# A nanobody interface on a ribonuclease P protein

The target was the protein component of ribonuclease P from Candidatus Falkowbacteria, or possibly one domain of it. Its binding site was a largely helical surface that mixed nonpolar side chains with polar and charged ones. The binder was a nanobody of 121 residues. All structures and outcomes here are computational predictions, untested by experiment.

Target sequence: MLPKENRITKKNEFDAFFGKEFKRAGGYSVSSKNFVIKSIMKKDGKSRIGFIINTKVDKRASVRNKIKRQVREVFHMNLNNLKKTVEILVVIQKGAKSLDFGQIEEEIVDLLKKMQLL

Starting nanobody: QVQLVESGGGLVQAGGSLRLSCAASGFSISTFQAYWYRQAPGKEREWVAAITAVGLITRYADSVKGRFTISRDNAKNTVYLQMNSLKPEDTAVYYCNVRNNRSPDPNSKYWGQGTQVTVSA

Computed backbone of the complex, before any changes:
């Protein structure tokens, strides 16, 4: 399980990934069919990852929570591979619900490589 | 030059056990995350298990959790899948896959040729 110290959980912390604050922080964003990943560089501390999944992906909280857990586990397995200390937001899109863990990881790892974080 | 070779498959009765091996040659597996996948006849390939390069973190598909164990021996350049309490629905070709997720190198992913596992009632 991804350690609590590596999770973004507070609402105001998610706000940093949008609008003028994101641009001012030098935020960087990449997308695939099933995910949007946003990053903000940190000077110190530990990397943290937050996850957003809209109810439009699936109305059932159990389904959304399963998808979110799978994505979180990808970051747990790759946490020690990160080349930089970063704040990351992952926005999970509708198509992700048809993917298994291996497909999720391959797509996210490819995005993280495009961001030069892996 | 570079090769992954699975072994240890075969025919086994339900409730039995098999241990699969995935041996790498031509490169060191020690910096690679490792994965087992399987593909049953007429179905898409599905993920089964994963292990980090150091071996500290493992993950399993819900269908095999508690019955299968992924492990590795980096000194022997080999990944294993211990399969216990086998069921007919575990019948598939099992594939080993390794990936170096730290590297942008397109040659950082390798697949084995697969080994057949058949579980009879």
């Amino acid at each position: 399980m991804l350690p609590k110290e590596n999770r973004i959980t507070k609402k105001n912390e998610f706000d940093a990934f949008f609008g003028k604050e994101f641009k001012r922080a030098g935020g960087y964003s990449v997308s695939s069919k099933n995910f949007v990943i946003k990053s903000i560089m940190k000077k110190d501390g530990k990397s943290r990852i937050g996850f957003i999944i809209n109810t439009k992906v699936d109305k059932r909280a159990s389904v959304r929570n399963k998808i979110k857990r799978q994505v979180r586990e990808v970051f747990h397995m790759n946490l020690n591979n990160l080349k930089k200390t970063v704040e990351i937001l992952v926005v999970i899109q509708k198509g992700a619900k048809s993917l298994d863990f291996g497909q999720i990881e391959e797509e996210i790892v490819d995005l993280l490589k495009k961001m030069q974080l892996l | 030059q570079v090769q992954l070779v699975e072994s240890g498959g075969g025919l086994v009765q339900a409730g039995g056990s098999l241990r699969l091996s995935c041996a790498a040659s031509g490169f060191s597996i020690s910096t690679f995350q490792a994965y087992w996948y399987r593909q049953a006849p007429g179905k898409e390939r599905e993920w089964v298990a994963a292990i980090t390069a150091v071996g500290l973190i493992t993950r399993y598909a819900d269908s095999v959790k508690g019955r299968f164990t992924i492990s590795r021996d980096n000194a022997k350049n080999t990944v294993y899948l211990q399969m216990n309490s086998l069921k007919p629905e575990d019948t598939a070709v099992y594939y080993c896959n390794v990936r170096n997720n730290r590297s942008p190198d397109p040659n950082s992913k390798y697949w084995g040729q697969g080994t057949q596992v058949t579980v009879s009632a």

Residues are numbered sequentially along each chain, without an antibody numbering scheme. At the start, the binder's CDR2 covered target E73, H76 and M77, its CDR1 faced E105, and its CDR3 reached N78, N81, E105, E106, V109 and K113. Each variant carried one binder mutation and was compared with the template, the best design up to that point.

## CDR3 and the margins of the site

R99S replaced a CDR3 arginine that formed a salt bridge with target E105. Predicted binding was weaker. The serine held no steady contact, and a new hydrogen bond from binder R102 to the backbone of target N80 did not compensate. A long, positive side chain probably suited this acidic part of the surface.

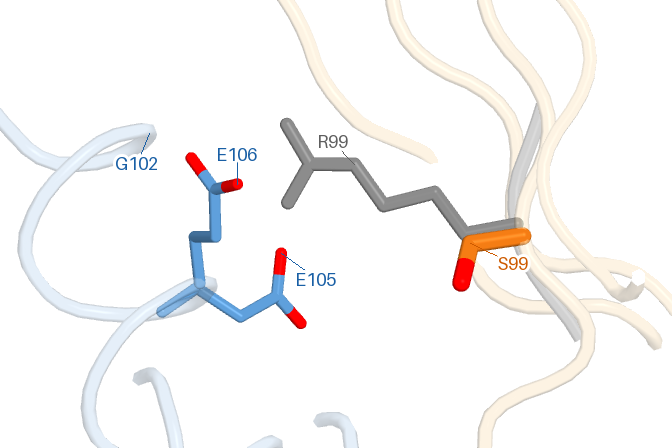
R99S (old side chain gray, new one orange) is shown with target G102, E105 and E106 (blue). These views use one predicted model apiece and draw its polar contacts as dashes; the text follows the consensus of the predictions, so the two can differ.

In CDR2, V54E changed a valine that had no stable contact with the target. The variant ranked higher and became the template. The glutamate only grazed target N80, so the contacts offered little explanation, although a charged group may be better suited than valine to a position outside the main interface.

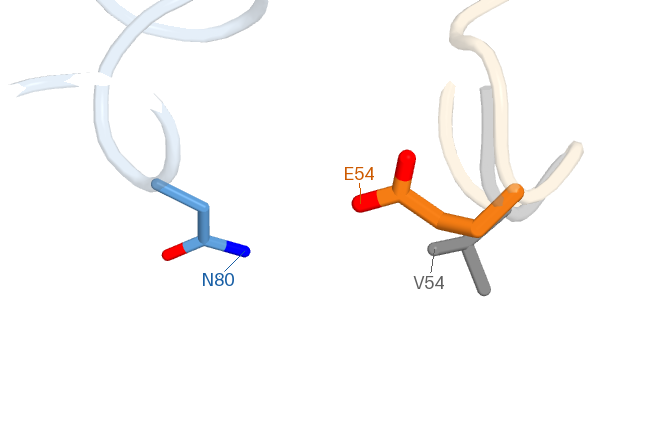
V54E is shown beside target N80.

Binder P106, in CDR3, also lacked a lasting contact. By the model, P106I was more likely to bind, and it was carried forward. The isoleucine lay against target D110 and K113, while the backbone of binder D105 gained a hydrogen bond to K113. Isoleucine can cover the aliphatic stem of a lysine, and removing the proline may also have let the loop settle closer.

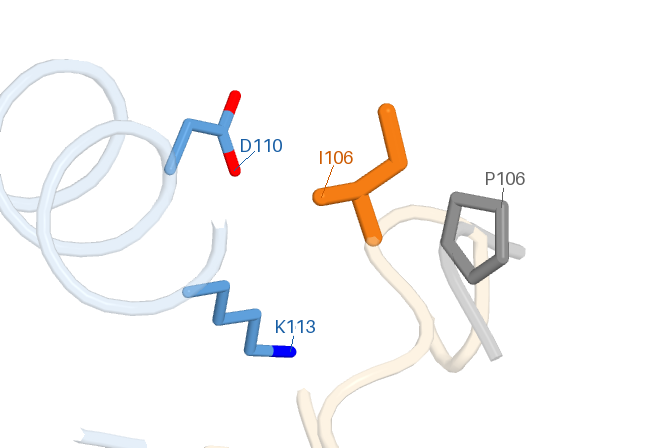
P106I is shown with target D110 and K113.

In this template, binder R99 rested against target E106 and formed a salt bridge with it. R99E, which reversed the charge, ranked far lower and was set aside. The model could not place the variant on the target with confidence. Repulsion from target E105 and E106 was the likely cause, consistent with the milder penalty for neutral serine.

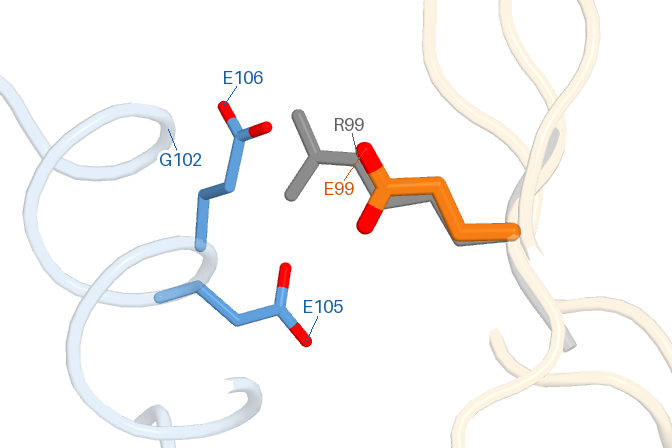
R99E, overlaid on the earlier design's pose, is shown with target G102, E105 and E106.

## Amide side chains near target E105 and N78

Q33W exchanged a CDR1 glutamine that was hydrogen-bonded to target E105. The mutation was expected to hurt. Tryptophan instead bonded to the backbone of target M77 and leaned on N81, but these contacts were apparently worth less than the polar link to the glutamate.

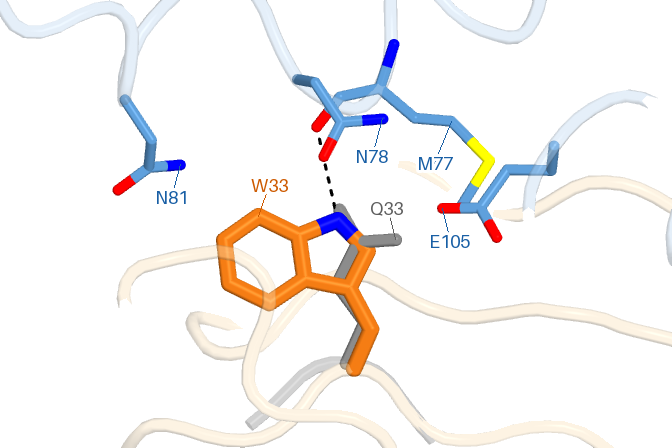
Q33W is shown among target M77, N78, N81 and E105.

N101Q lengthened a CDR3 asparagine that hydrogen-bonded to target N78 and touched V109. This variant ranked below the template. The glutamine kept both contacts and added a hydrogen bond to target E105, but its surroundings changed. Binder R99 traded its salt bridge with E106 for one with D110 and approached the like-charged K113, while binder D105 and I106 lost their contacts with that lysine. The extra methylene seemed to have displaced the loop.

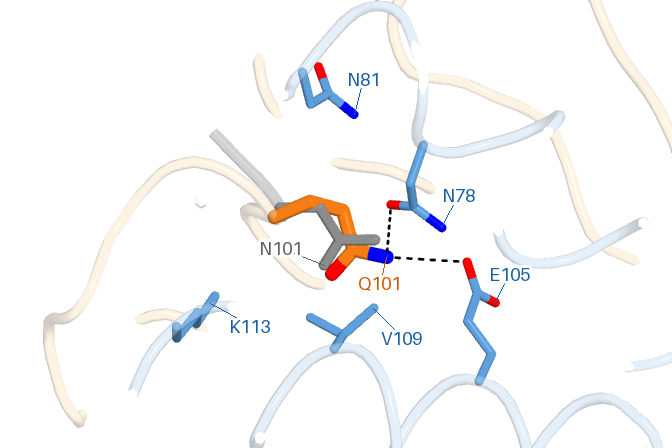
N101Q is shown with target N78, N81, E105, V109 and K113.

## CDR2 and the surface around target M77

Binder R59 lay across target E73 and M77, and R59S shortened it to a serine. Predicted binding was much weaker. Serine scarcely reached either residue, and binder I106 lost contact with target K113. Arginine probably fitted here because its long stem could cover the methionine while its charge sat near the glutamate.

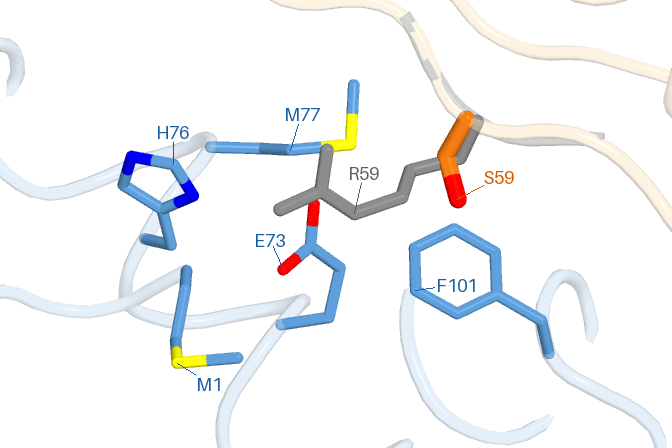
R59S is shown with target M1, E73, H76, M77 and F101.

Nearby, binder I57 sat against target H76 and M77. I57G left the design less likely to bind, by the model. Glycine retained only a faint contact with M77, which suggested that the isoleucine had supplied useful nonpolar cover.

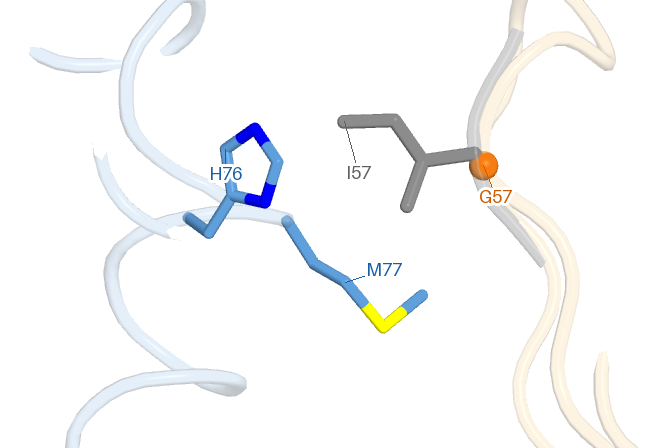
I57G is shown beside target H76 and M77.

R59P put a proline in place of the arginine spanning target E73 and M77. It ranked lower, and the template was retained. Proline still touched both residues, which may explain why it cost less than serine. It carried no charge, however, and elsewhere binder R99 lost its salt bridge and packing with target E106.

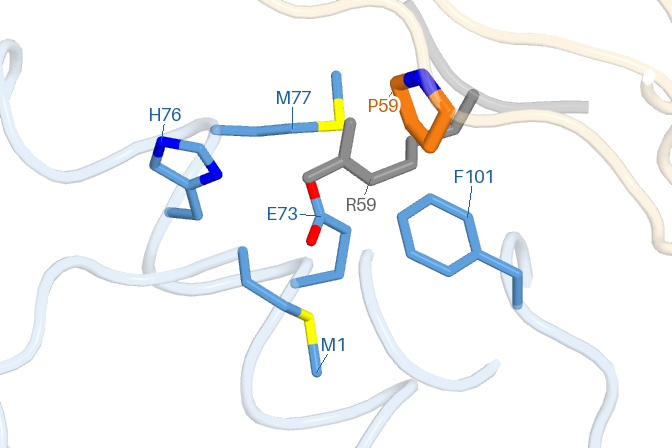
R59P is shown with target M1, E73, H76, M77 and F101.

## Ring size in CDR1 and CDR2

Y35N removed a CDR1 tyrosine that both hydrogen-bonded to target E105 and pressed against it. Predicted binding was stronger, and the variant became the template, now carrying V54E+P106I+Y35N. The asparagine only brushed E105. Binder R99 shifted from target E106 to lie against E105, and binder N101 gained packing with N78, although binder A50 lost contact with M77. Removing the ring may have made room for the arginine at E105.

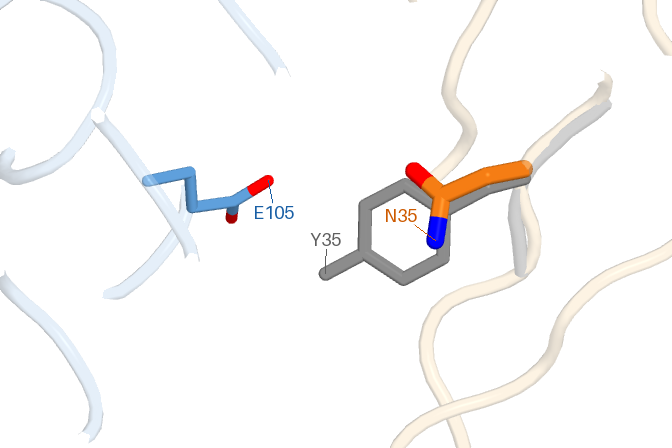
Y35N is shown beside target E105.

With R59F, an aromatic ring replaced the arginine that covered target E73 and M77. The mutation was expected to hurt considerably. Phenylalanine touched target E73 and F101 but left M77, which binder A50 now contacted, and binder D105 and I106 lost their hold on K113. Bulk alone appeared to be no substitute for arginine's flexible reach and charge.

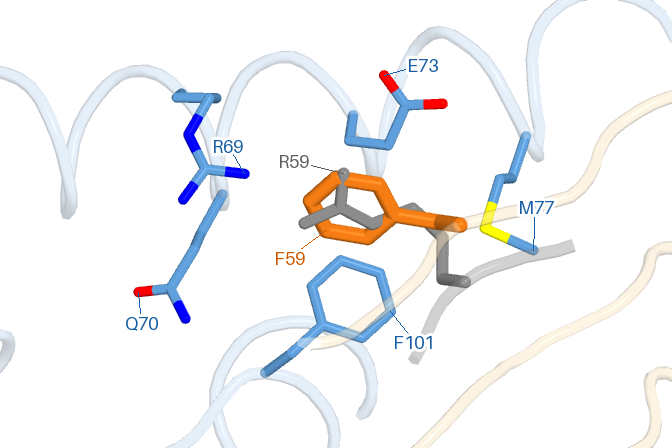
R59F is shown among target R69, Q70, E73, M77 and F101.

I57W enlarged the isoleucine resting on target H76 and M77. The variant ranked lower than the template. Tryptophan kept only H76, and binder R59 also moved off M77, gaining contact with F101. Together with the glycine result, this pointed to a need for a medium-sized side chain that keeps the methionine covered.

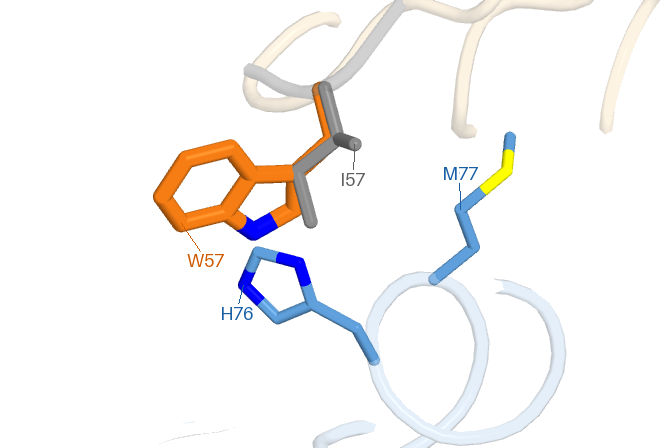
I57W is shown with target H76 and M77.

Q33Y placed a tyrosine where the glutamine hydrogen-bonded to target E105. By the model, this design was far less likely to bind. The ring lay against target M77 and E105 without making that bond. Binder N101 bonded to E105 instead but lost its packing with N78, and binder R99 no longer rested on E105. The ring may have crowded the arrangement around the glutamate.

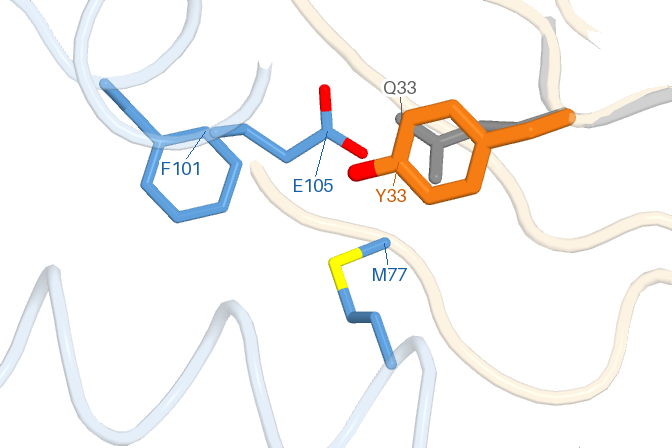
Q33Y is shown with target M77, F101 and E105.

## Polar contacts at target K113 and E105

Binder P104, in CDR3, made only glancing contact with target K83, K113 and L118. P104Y ranked far lower. The tyrosine settled against K113, but binder D105 lost its backbone hydrogen bond to that lysine and I106 lost its contact with it. The proline had probably shaped the loop so that its neighbors could reach the target.

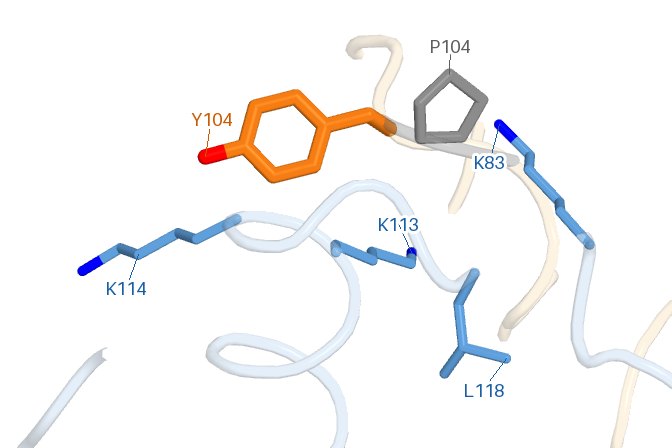
P104Y is shown with target K83, K113, K114 and L118.

N100Y altered a CDR3 residue whose contact was a backbone hydrogen bond to target K113. Predicted binding became much weaker. That bond survived, but those from binder S103 and D105 to K113 disappeared, as did the packing of binder N101 with target N78. The asparagine side chain may therefore have supported the loop's conformation.

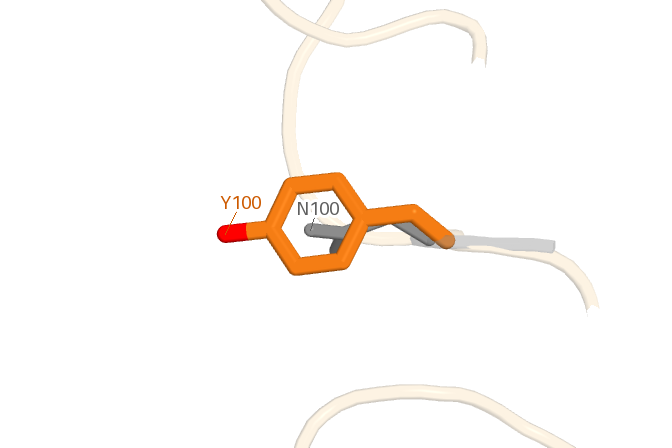
N100Y is shown alone, with no target residue near enough to be drawn.

Q33S shortened the glutamine bonded to target E105. It was expected to hurt, and the template stayed unchanged. Serine made only marginal contact with E105, and added packing between binder R99 and target E106 did not offset the loss. Serine, tyrosine and tryptophan had all forfeited the same hydrogen bond, suggesting that glutamine's length and amide both mattered.

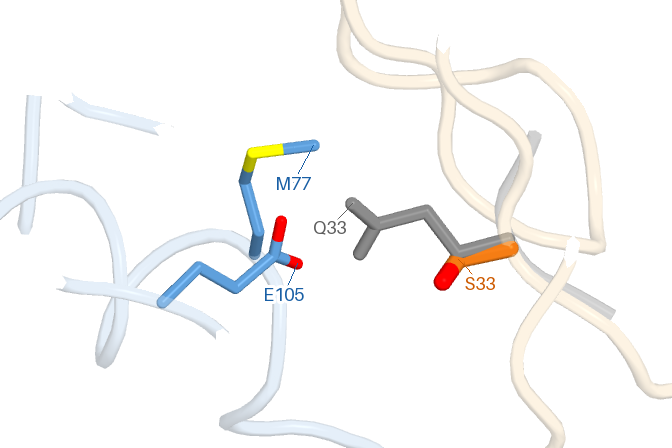
Q33S is shown with target M77 and E105.

## The assembled interface

The best design was V54E+P106I+Y35N. It ranked far above the starting nanobody, and its interface was predicted with confidence.

Final nanobody: QVQLVESGGGLVQAGGSLRLSCAASGFSISTFQANWYRQAPGKEREWVAAITAEGLITRYADSVKGRFTISRDNAKNTVYLQMNSLKPEDTAVYYCNVRNNRSPDINSKYWGQGTQVTVSA

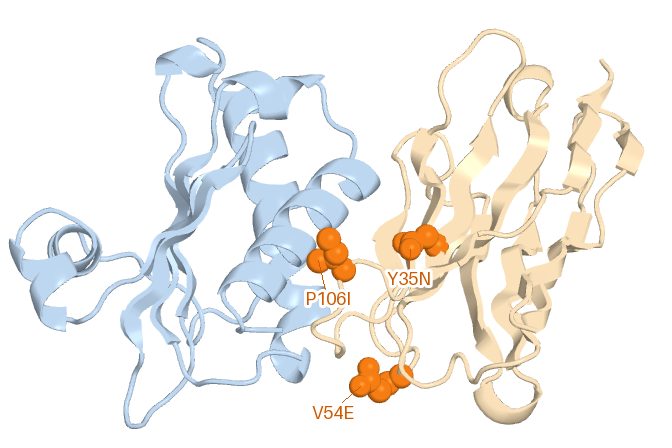
The final complex is shown with the target in pale blue, the binder in pale orange and the side chains that differ from the start as orange spheres.

On the acidic face, the predictions favored a positive side chain at binder position 99, where arginine formed a salt bridge with target E105, and glutamine at 33 to hydrogen-bond to the same residue. They preferred asparagine to tyrosine at 35, and glutamate to valine at the peripheral position 54. Over target E73, H76 and M77, they favored the long, charged R59 and the medium-sized, nonpolar I57.

At target K113, the model favored a CDR3 conformation that offered backbone hydrogen bonds from binder N100, S103 and D105, with P104 retained and an aliphatic side chain at 106. The short amide of binder N101 suited target N78 and V109. Binder W47 against target F101 and G102, and salt bridges from binder D62 to target K66 and binder K109 to target E106, also contributed to the modeled interface but were never varied.

The predictions disfavored negative charge or serine at binder position 99, shortened side chains at 33, 57 and 59, a longer amide at 101, and aromatic replacements at 33, 57, 59, 100 and 104. In several variants, a new local contact came at the expense of existing ones around target M77, E105 or K113.